Q: The target is a bacterial putative zinc ribbon domain-containing protein: MDKFCYSCGAPLDMPDFKGISEDYCKFCIDEQGSIKPRDEIQAVVAEWLKTWQPNLNDKTALERAASYMKAMPAWAD

The starting nanobody, numbered sequentially along its chain, is: QLQLQESGPGLVKPSETLSLTCTVSGGSIISRGYLWSWIRQPPGKGLEWIGHILLGRTLDYNPSLENRVTISVDTSKNQFSLKLSSVTAADTAVYYCARIVFNPYGTEPLYYRGQGTLVTVSS

This is the structural model for those sequences.
Amino acid sequence: MDKFCYSCGAPLDMPDFKGISEDYCKFCIDEQGSIKPRDEIQAVVAEWLKTWQPNLNDKTALERAASYMKAMPAWAD
Amino acid sequence: QLQLQESGPGLVKPSETLSLTCTVSGGSIISRGYLWSWIRQPPGKGLEWIGHILLGRTLDYNPSLENRVTISVDTSKNQFSLKLSSVTAADTAVYYCARIVFNPYGTEPLYYRGQGTLVTVSS
């Protein structure tokens, strides 16, 4: 079964990402078990995109990260 | 089990359009959390990401190629396609379709790819 973090899309069936939440990976929740701020997660996604998308500047990376996150249940509208 | 299969002509003339289709089985191209992607490897070079779609729509293209690339989807056939216009010898490569798993806390994307298809640009 493909289960994904509702915030960032990371695979929840992989031990490196699975935490105490059924819906969020361990990296997207804080010490209190609450979802981290959108802009913090967006910055992480943007840096990840830059590691494999060529010629991607910071502004474009942040824009692409925001667009991707709108497809995730936590950030849809 | 997820399978991705590339299909299309292996020989394309300069200035014409390269056209490939990826047929996906064992998963849906409109599923959340995946970037359905085209990548290529020119002879003697590393992998080059071309572009991807999410939820049946185009999100991003490689900036160096974006003026020549169109990625489209046929959800009824669970297929997505690549068109690369105005090709030159520099576009000769093994072309792969791939499903990139979104893993922002990793150093590289996890992906499943097809076996690849060689496309040669030649007269």

A: None of these binders has been made or assayed, so every structure and binding effect is a prediction.

Q: What do I100D and E108R do in the binder's CDR3?

A: The pair is predicted to destabilize the complex. Ile100 rests against target Trp48 and Trp52, while Glu108 has no steady contact. The candidate has no reliable pose. A charge beside those tryptophans is a plausible cause, but the replacements' effects cannot be separated.

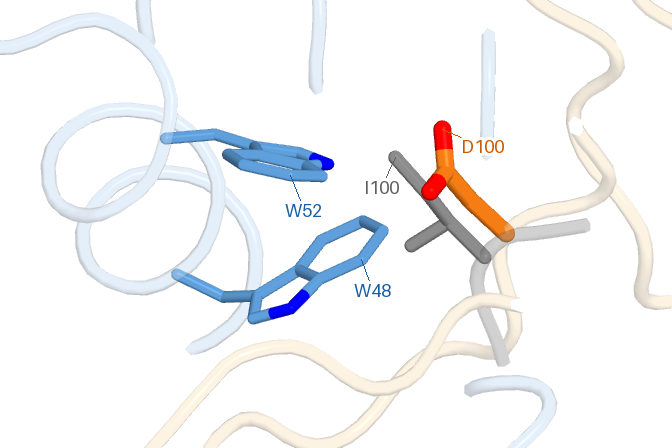
I100D beside target Trp48 and Trp52, with the old side chain gray, the new one orange and target residues blue. These views use one predicted model apiece and draw its polar contacts as dashes; the description keeps to bonds found in a majority of the models.

Q: What about I100S with F102V?

A: Computed binding is about level, so the starting design stays. Ser100 keeps only target Trp52. Val102 keeps target Trp48 but trades Cys8, Val45 and Tyr68 for Gly9 and Ala10. The pose shifts, and new contacts, including binder His52 against target Trp52, may offset the losses.

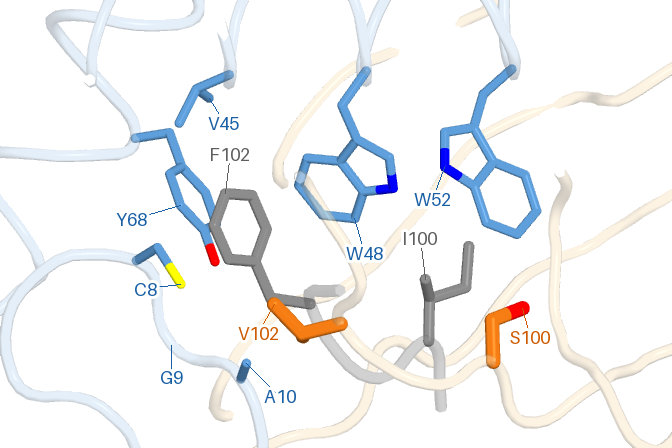
F102V and I100S with target Cys8, Val45, Trp48, Trp52 and Tyr68.

Q: How does Y105R fare, further along CDR3?

A: It is predicted to stabilize the complex, giving a new best design so far. Tyr105 lies against target Phe17, Phe27 and Val44 and hydrogen-bonds to the Phe27 backbone. Arg105 gives these up and approaches target Lys26, another positive charge, so its own contacts do not explain the gain. The loop may settle better, since binder Pro104 and Pro109 now reach target Ala10 and Trp48, respectively.

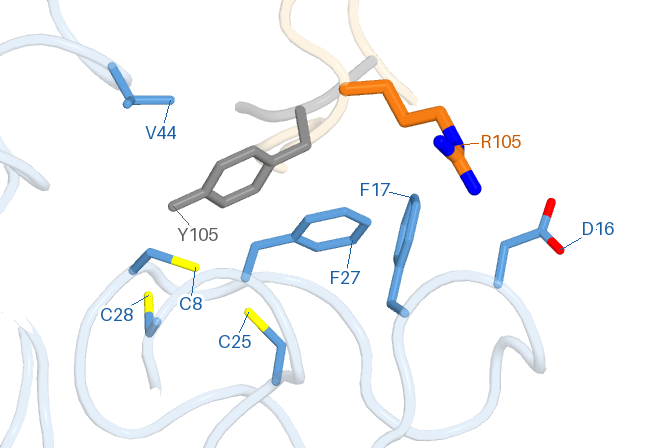
Y105R near target Phe17, Phe27 and Val44.

Q: With Arg105 in place, what does I100G do?

A: Computed binding goes down. Glycine has no side chain to cover target Trp48 and Trp52. Binder Leu35 also loses target Trp52, and framework residues Trp49 and Asn62 lose target Pro54, suggesting that Ile100 helps seat the neighboring surface.

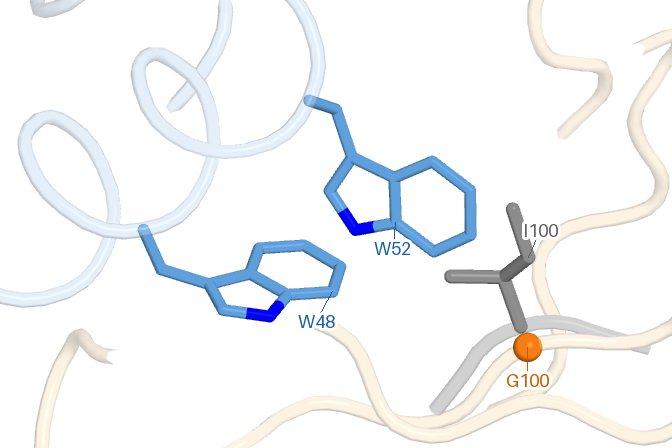
I100G beside target Trp48 and Trp52.

Q: And F102D?

A: This replacement is predicted to destabilize the complex severely. Phe102 sits among target Cys8, Ala10, Val45 and Trp48, whereas the aspartate candidate cannot be placed with confidence. This largely nonpolar pocket probably offers little to repay stripping water from a carboxylate.

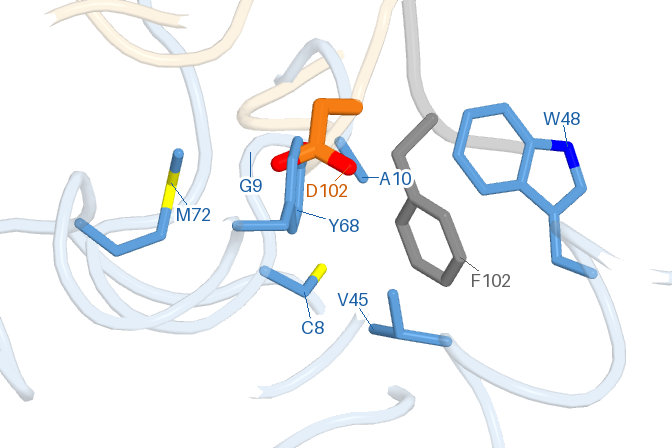
F102D laid onto the earlier design's pose, among target Cys8, Ala10, Val45 and Trp48.

Q: What happens with Y34L in CDR1 plus R105Q?

A: Computed binding hardly moves, and neither is kept. Leu34 touches target Phe4, as tyrosine does. Gln105 removes the like charge near target Lys26 and meets Phe17 and Phe27, yet the pair brings no net benefit.

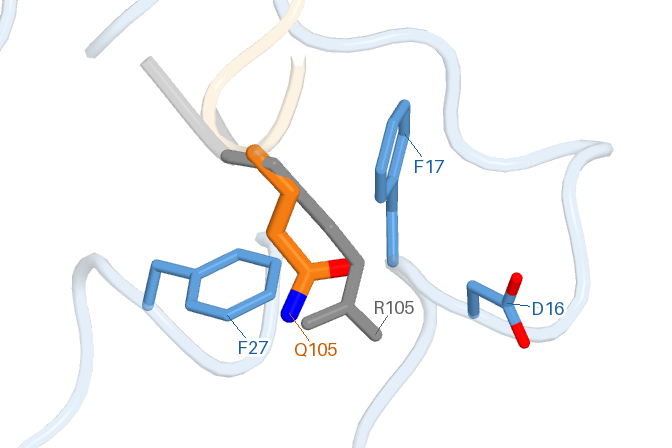
R105Q near target Asp16, Phe17 and Phe27.

Q: What does T58I do in CDR2?

A: It lowers computed binding. Thr58 only grazes target Ser67, and isoleucine finds no lasting partner. Binder Arg32, Tyr34 and Leu35 lose target Pro73, Phe4 and Trp52, respectively, so the cost may be indirect, through the seating of CDR1.

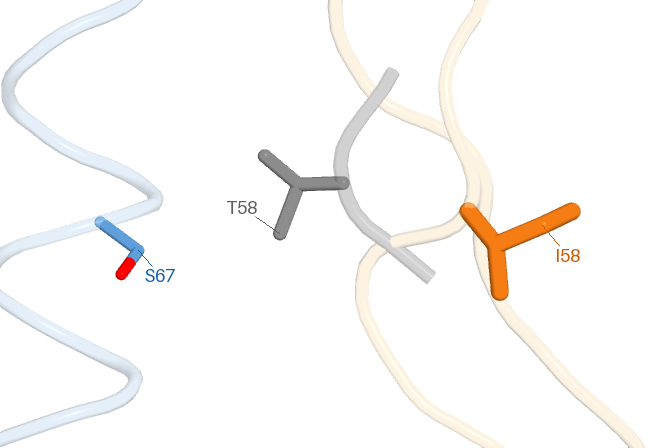
T58I beside target Ser67.

Q: And L55Q, in the same loop?

A: Computed binding goes up, and Gln55 joins Arg105 in the best design so far. Leu55 packs against target Ala71, which glutamine merely brushes. A polar side chain may suit a partly exposed position, but no new contact explains the gain.

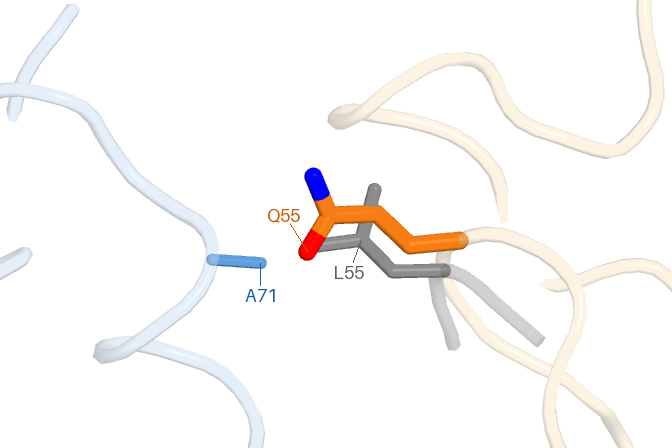
L55Q beside target Ala71.

Q: How do Y34F and P104V behave together?

A: They are predicted to destabilize the complex greatly. Tyr34 hydrogen-bonds to target Asp2 and lies against Asp2 and Phe4; phenylalanine, lacking the hydroxyl, holds neither. Pro104 touches target Ala10, Phe17 and Phe27, while valine retains only Phe27. Binder Tyr61 also loses its backbone hydrogen bond to target Arg64. Either replacement could be responsible.

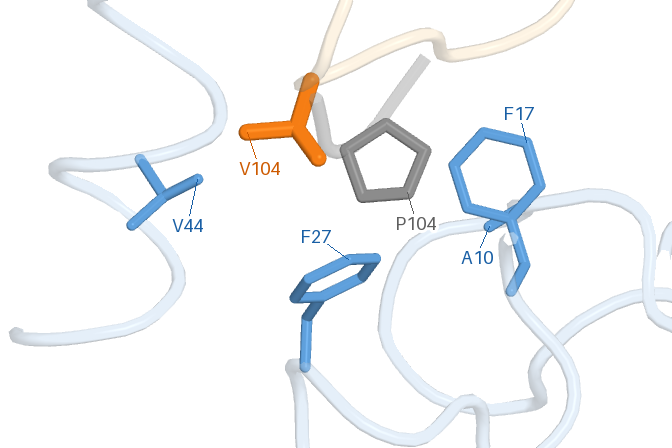
P104V with target Ala10, Phe17 and Phe27.

Q: What about H52S in CDR2 with F102M?

A: This candidate is predicted to stabilize the complex, and both replacements carry forward. Binder His52 leans on target Trp52, which the smaller serine scarcely reaches. Met102 keeps target Cys8, Ala10, Val45 and Trp48 and adds Gly9, while binder Pro104 gains target Cys25. Flexible methionine may follow the pocket better than a rigid ring, though neither replacement can take the credit alone.

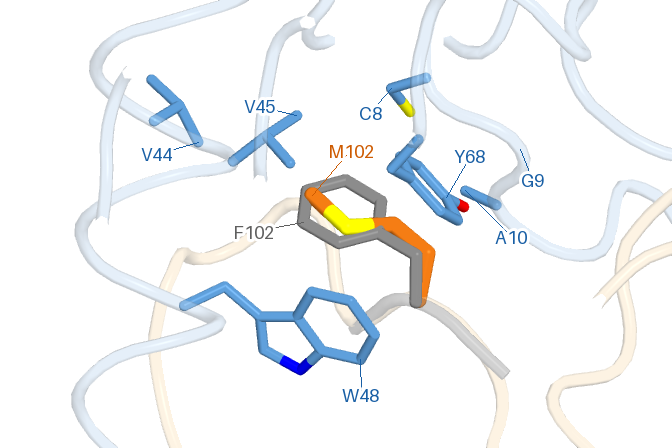
F102M among target Cys8, Gly9, Ala10, Val45 and Trp48.

Q: From there, what do G33M in CDR1 and M102W do?

A: Computed binding goes down sharply. Gly33 skims target Phe4 and Gly9, whereas Met33 engages Phe4, Met72 and Pro73. Trp102 loses target Gly9 but adds Pro11, Phe17, Val44 and a hydrogen bond to the Cys8 backbone. Meanwhile, binder Val101 loses target Phe4, and binder Pro104 loses target Ala10 and Cys25. The larger side chains may win their contacts by displacing well-fitted neighbors.

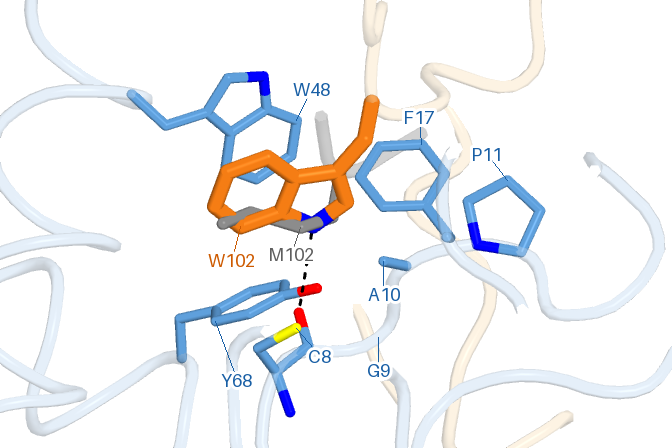
M102W among target Cys8, Pro11, Phe17 and Trp48.

Q: What is the effect of Y61Q in CDR2?

A: Predicted stability is essentially unchanged, so Tyr61 stays. Its backbone hydrogen bond to target Arg64 fades to a faint contact with glutamine, but binder Asp60 gains a hydrogen bond to target Gln53, which may compensate.

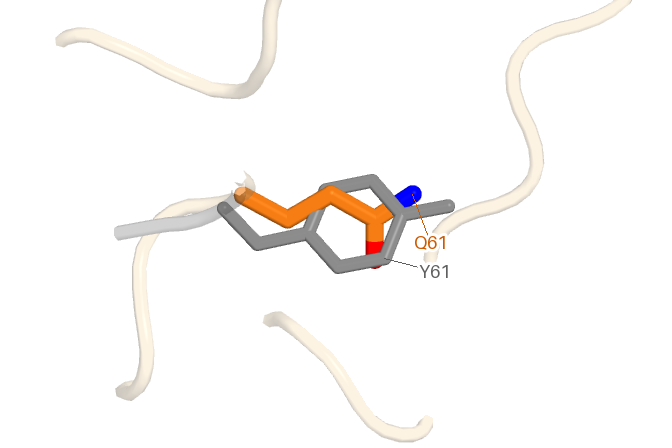
Y61Q, with no target residue close enough to be drawn.

Q: And S52I?

A: A large drop in computed binding follows. Isoleucine presses against target Trp52 where serine hardly touches it, but binder Tyr34 loses target Asp2, hydrogen bond included, and binder Leu59 loses target Ser67. Since histidine is accommodated here, the trouble may be isoleucine's branched shape more than size alone.

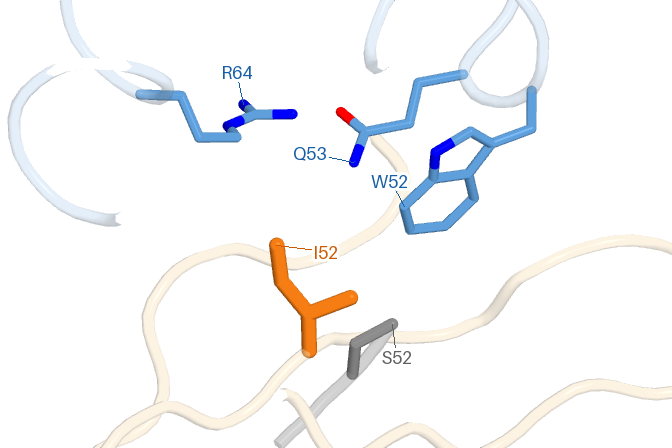
S52I near target Trp52, Gln53 and Arg64.

Q: How does N103L fare in CDR3?

A: It is predicted to destabilize the complex. Asn103 lightly touches target Phe17 and Trp48, while leucine settles on Met14. Binder Ile100, Met102 and Pro104 lose target Trp48, Gly9 and Ala10, respectively, as though the new contact draws the loop out of place.

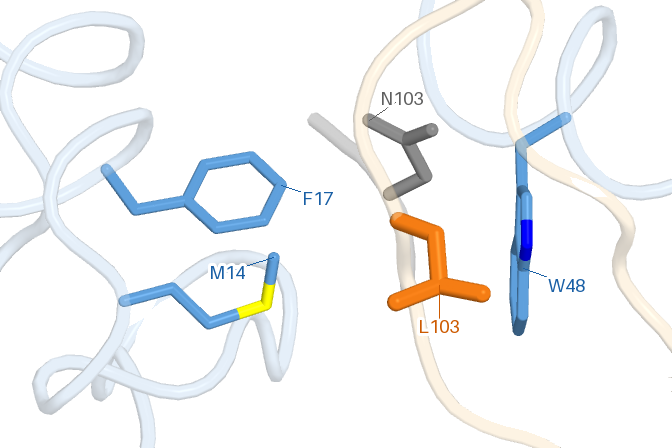
N103L with target Met14, Phe17 and Trp48.

Q: What about L54V in CDR2?

A: Computed binding falls steeply. Both side chains contact target Tyr68 and Ala71, and the only loss is binder Val101 against target Phe4. The shorter valine may fit less snugly, but the contacts do not account for so large an effect.

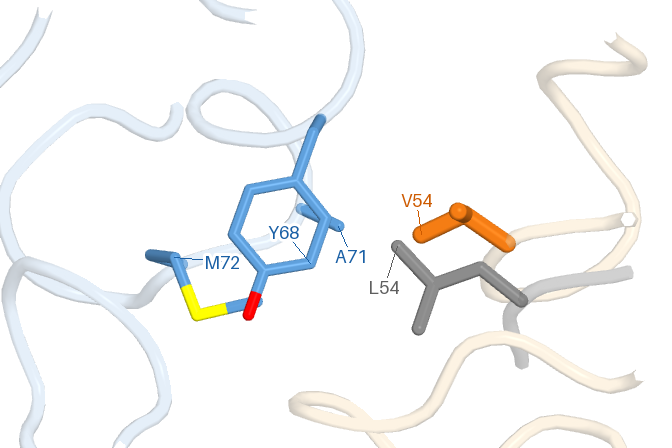
L54V beside target Tyr68, Ala71 and Met72.

Q: What does G106N do in CDR3?

A: It leaves computed binding about the same and is not kept. Gly106 skims target Glu47, Trp48 and Thr51; asparagine packs against the first two and hydrogen-bonds to the Trp48 backbone. In an apparently even trade, binder Ile100 and Pro109 lose target Trp48, and binder Pro104 loses target Cys25.

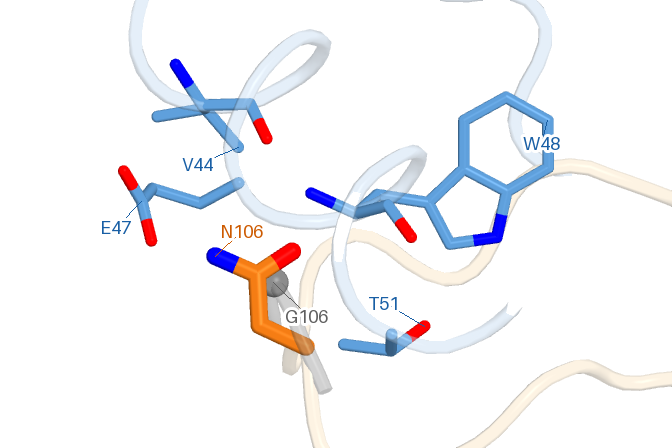
G106N near target Glu47, Trp48 and Thr51.

Q: Which design is best overall?

A: The one carrying H52S, L55Q, F102M and Y105R, with a confidently modelled interface and computed binding far above the start: QLQLQESGPGLVKPSETLSLTCTVSGGSIISRGYLWSWIRQPPGKGLEWIGSILQGRTLDYNPSLENRVTISVDTSKNQFSLKLSSVTAADTAVYYCARIVMNPRGTEPLYYRGQGTLVTVSS

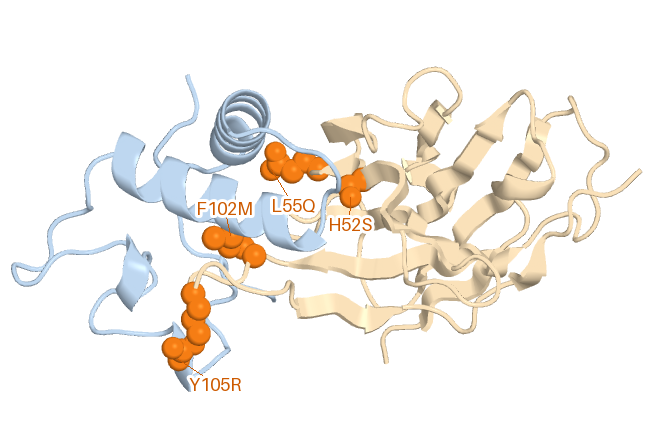
The final complex, with the target pale blue, the binder pale orange and side chains that differ from the start as orange spheres.

Q: What does this target want from a binder?

A: The predictions favor nonpolar cover for target Trp48 and Trp52, supplied by binder Leu35, Ile100 and Pro109, and leucine at binder position 54 against target Tyr68 and Ala71. In CDR3, they favor a moderately sized hydrophobic residue at 102, best seen as methionine alongside binder Ser52, with Pro104 against target Phe17 and Phe27.

Around this core, binder Tyr34 hydrogen-bonds to target Asp2, and binder Asp60 forms a salt bridge with target Arg64. Binder positions 55 and 105 do well with polar side chains.

The predictions argue against aspartate at binder position 102, glycine at 100, isoleucine at 52 or 58, valine at 54 and leucine at 103, as well as the pairs Y34F with P104V and G33M with M102W. Extra contact at one position tends not to raise computed binding when it costs the fit elsewhere.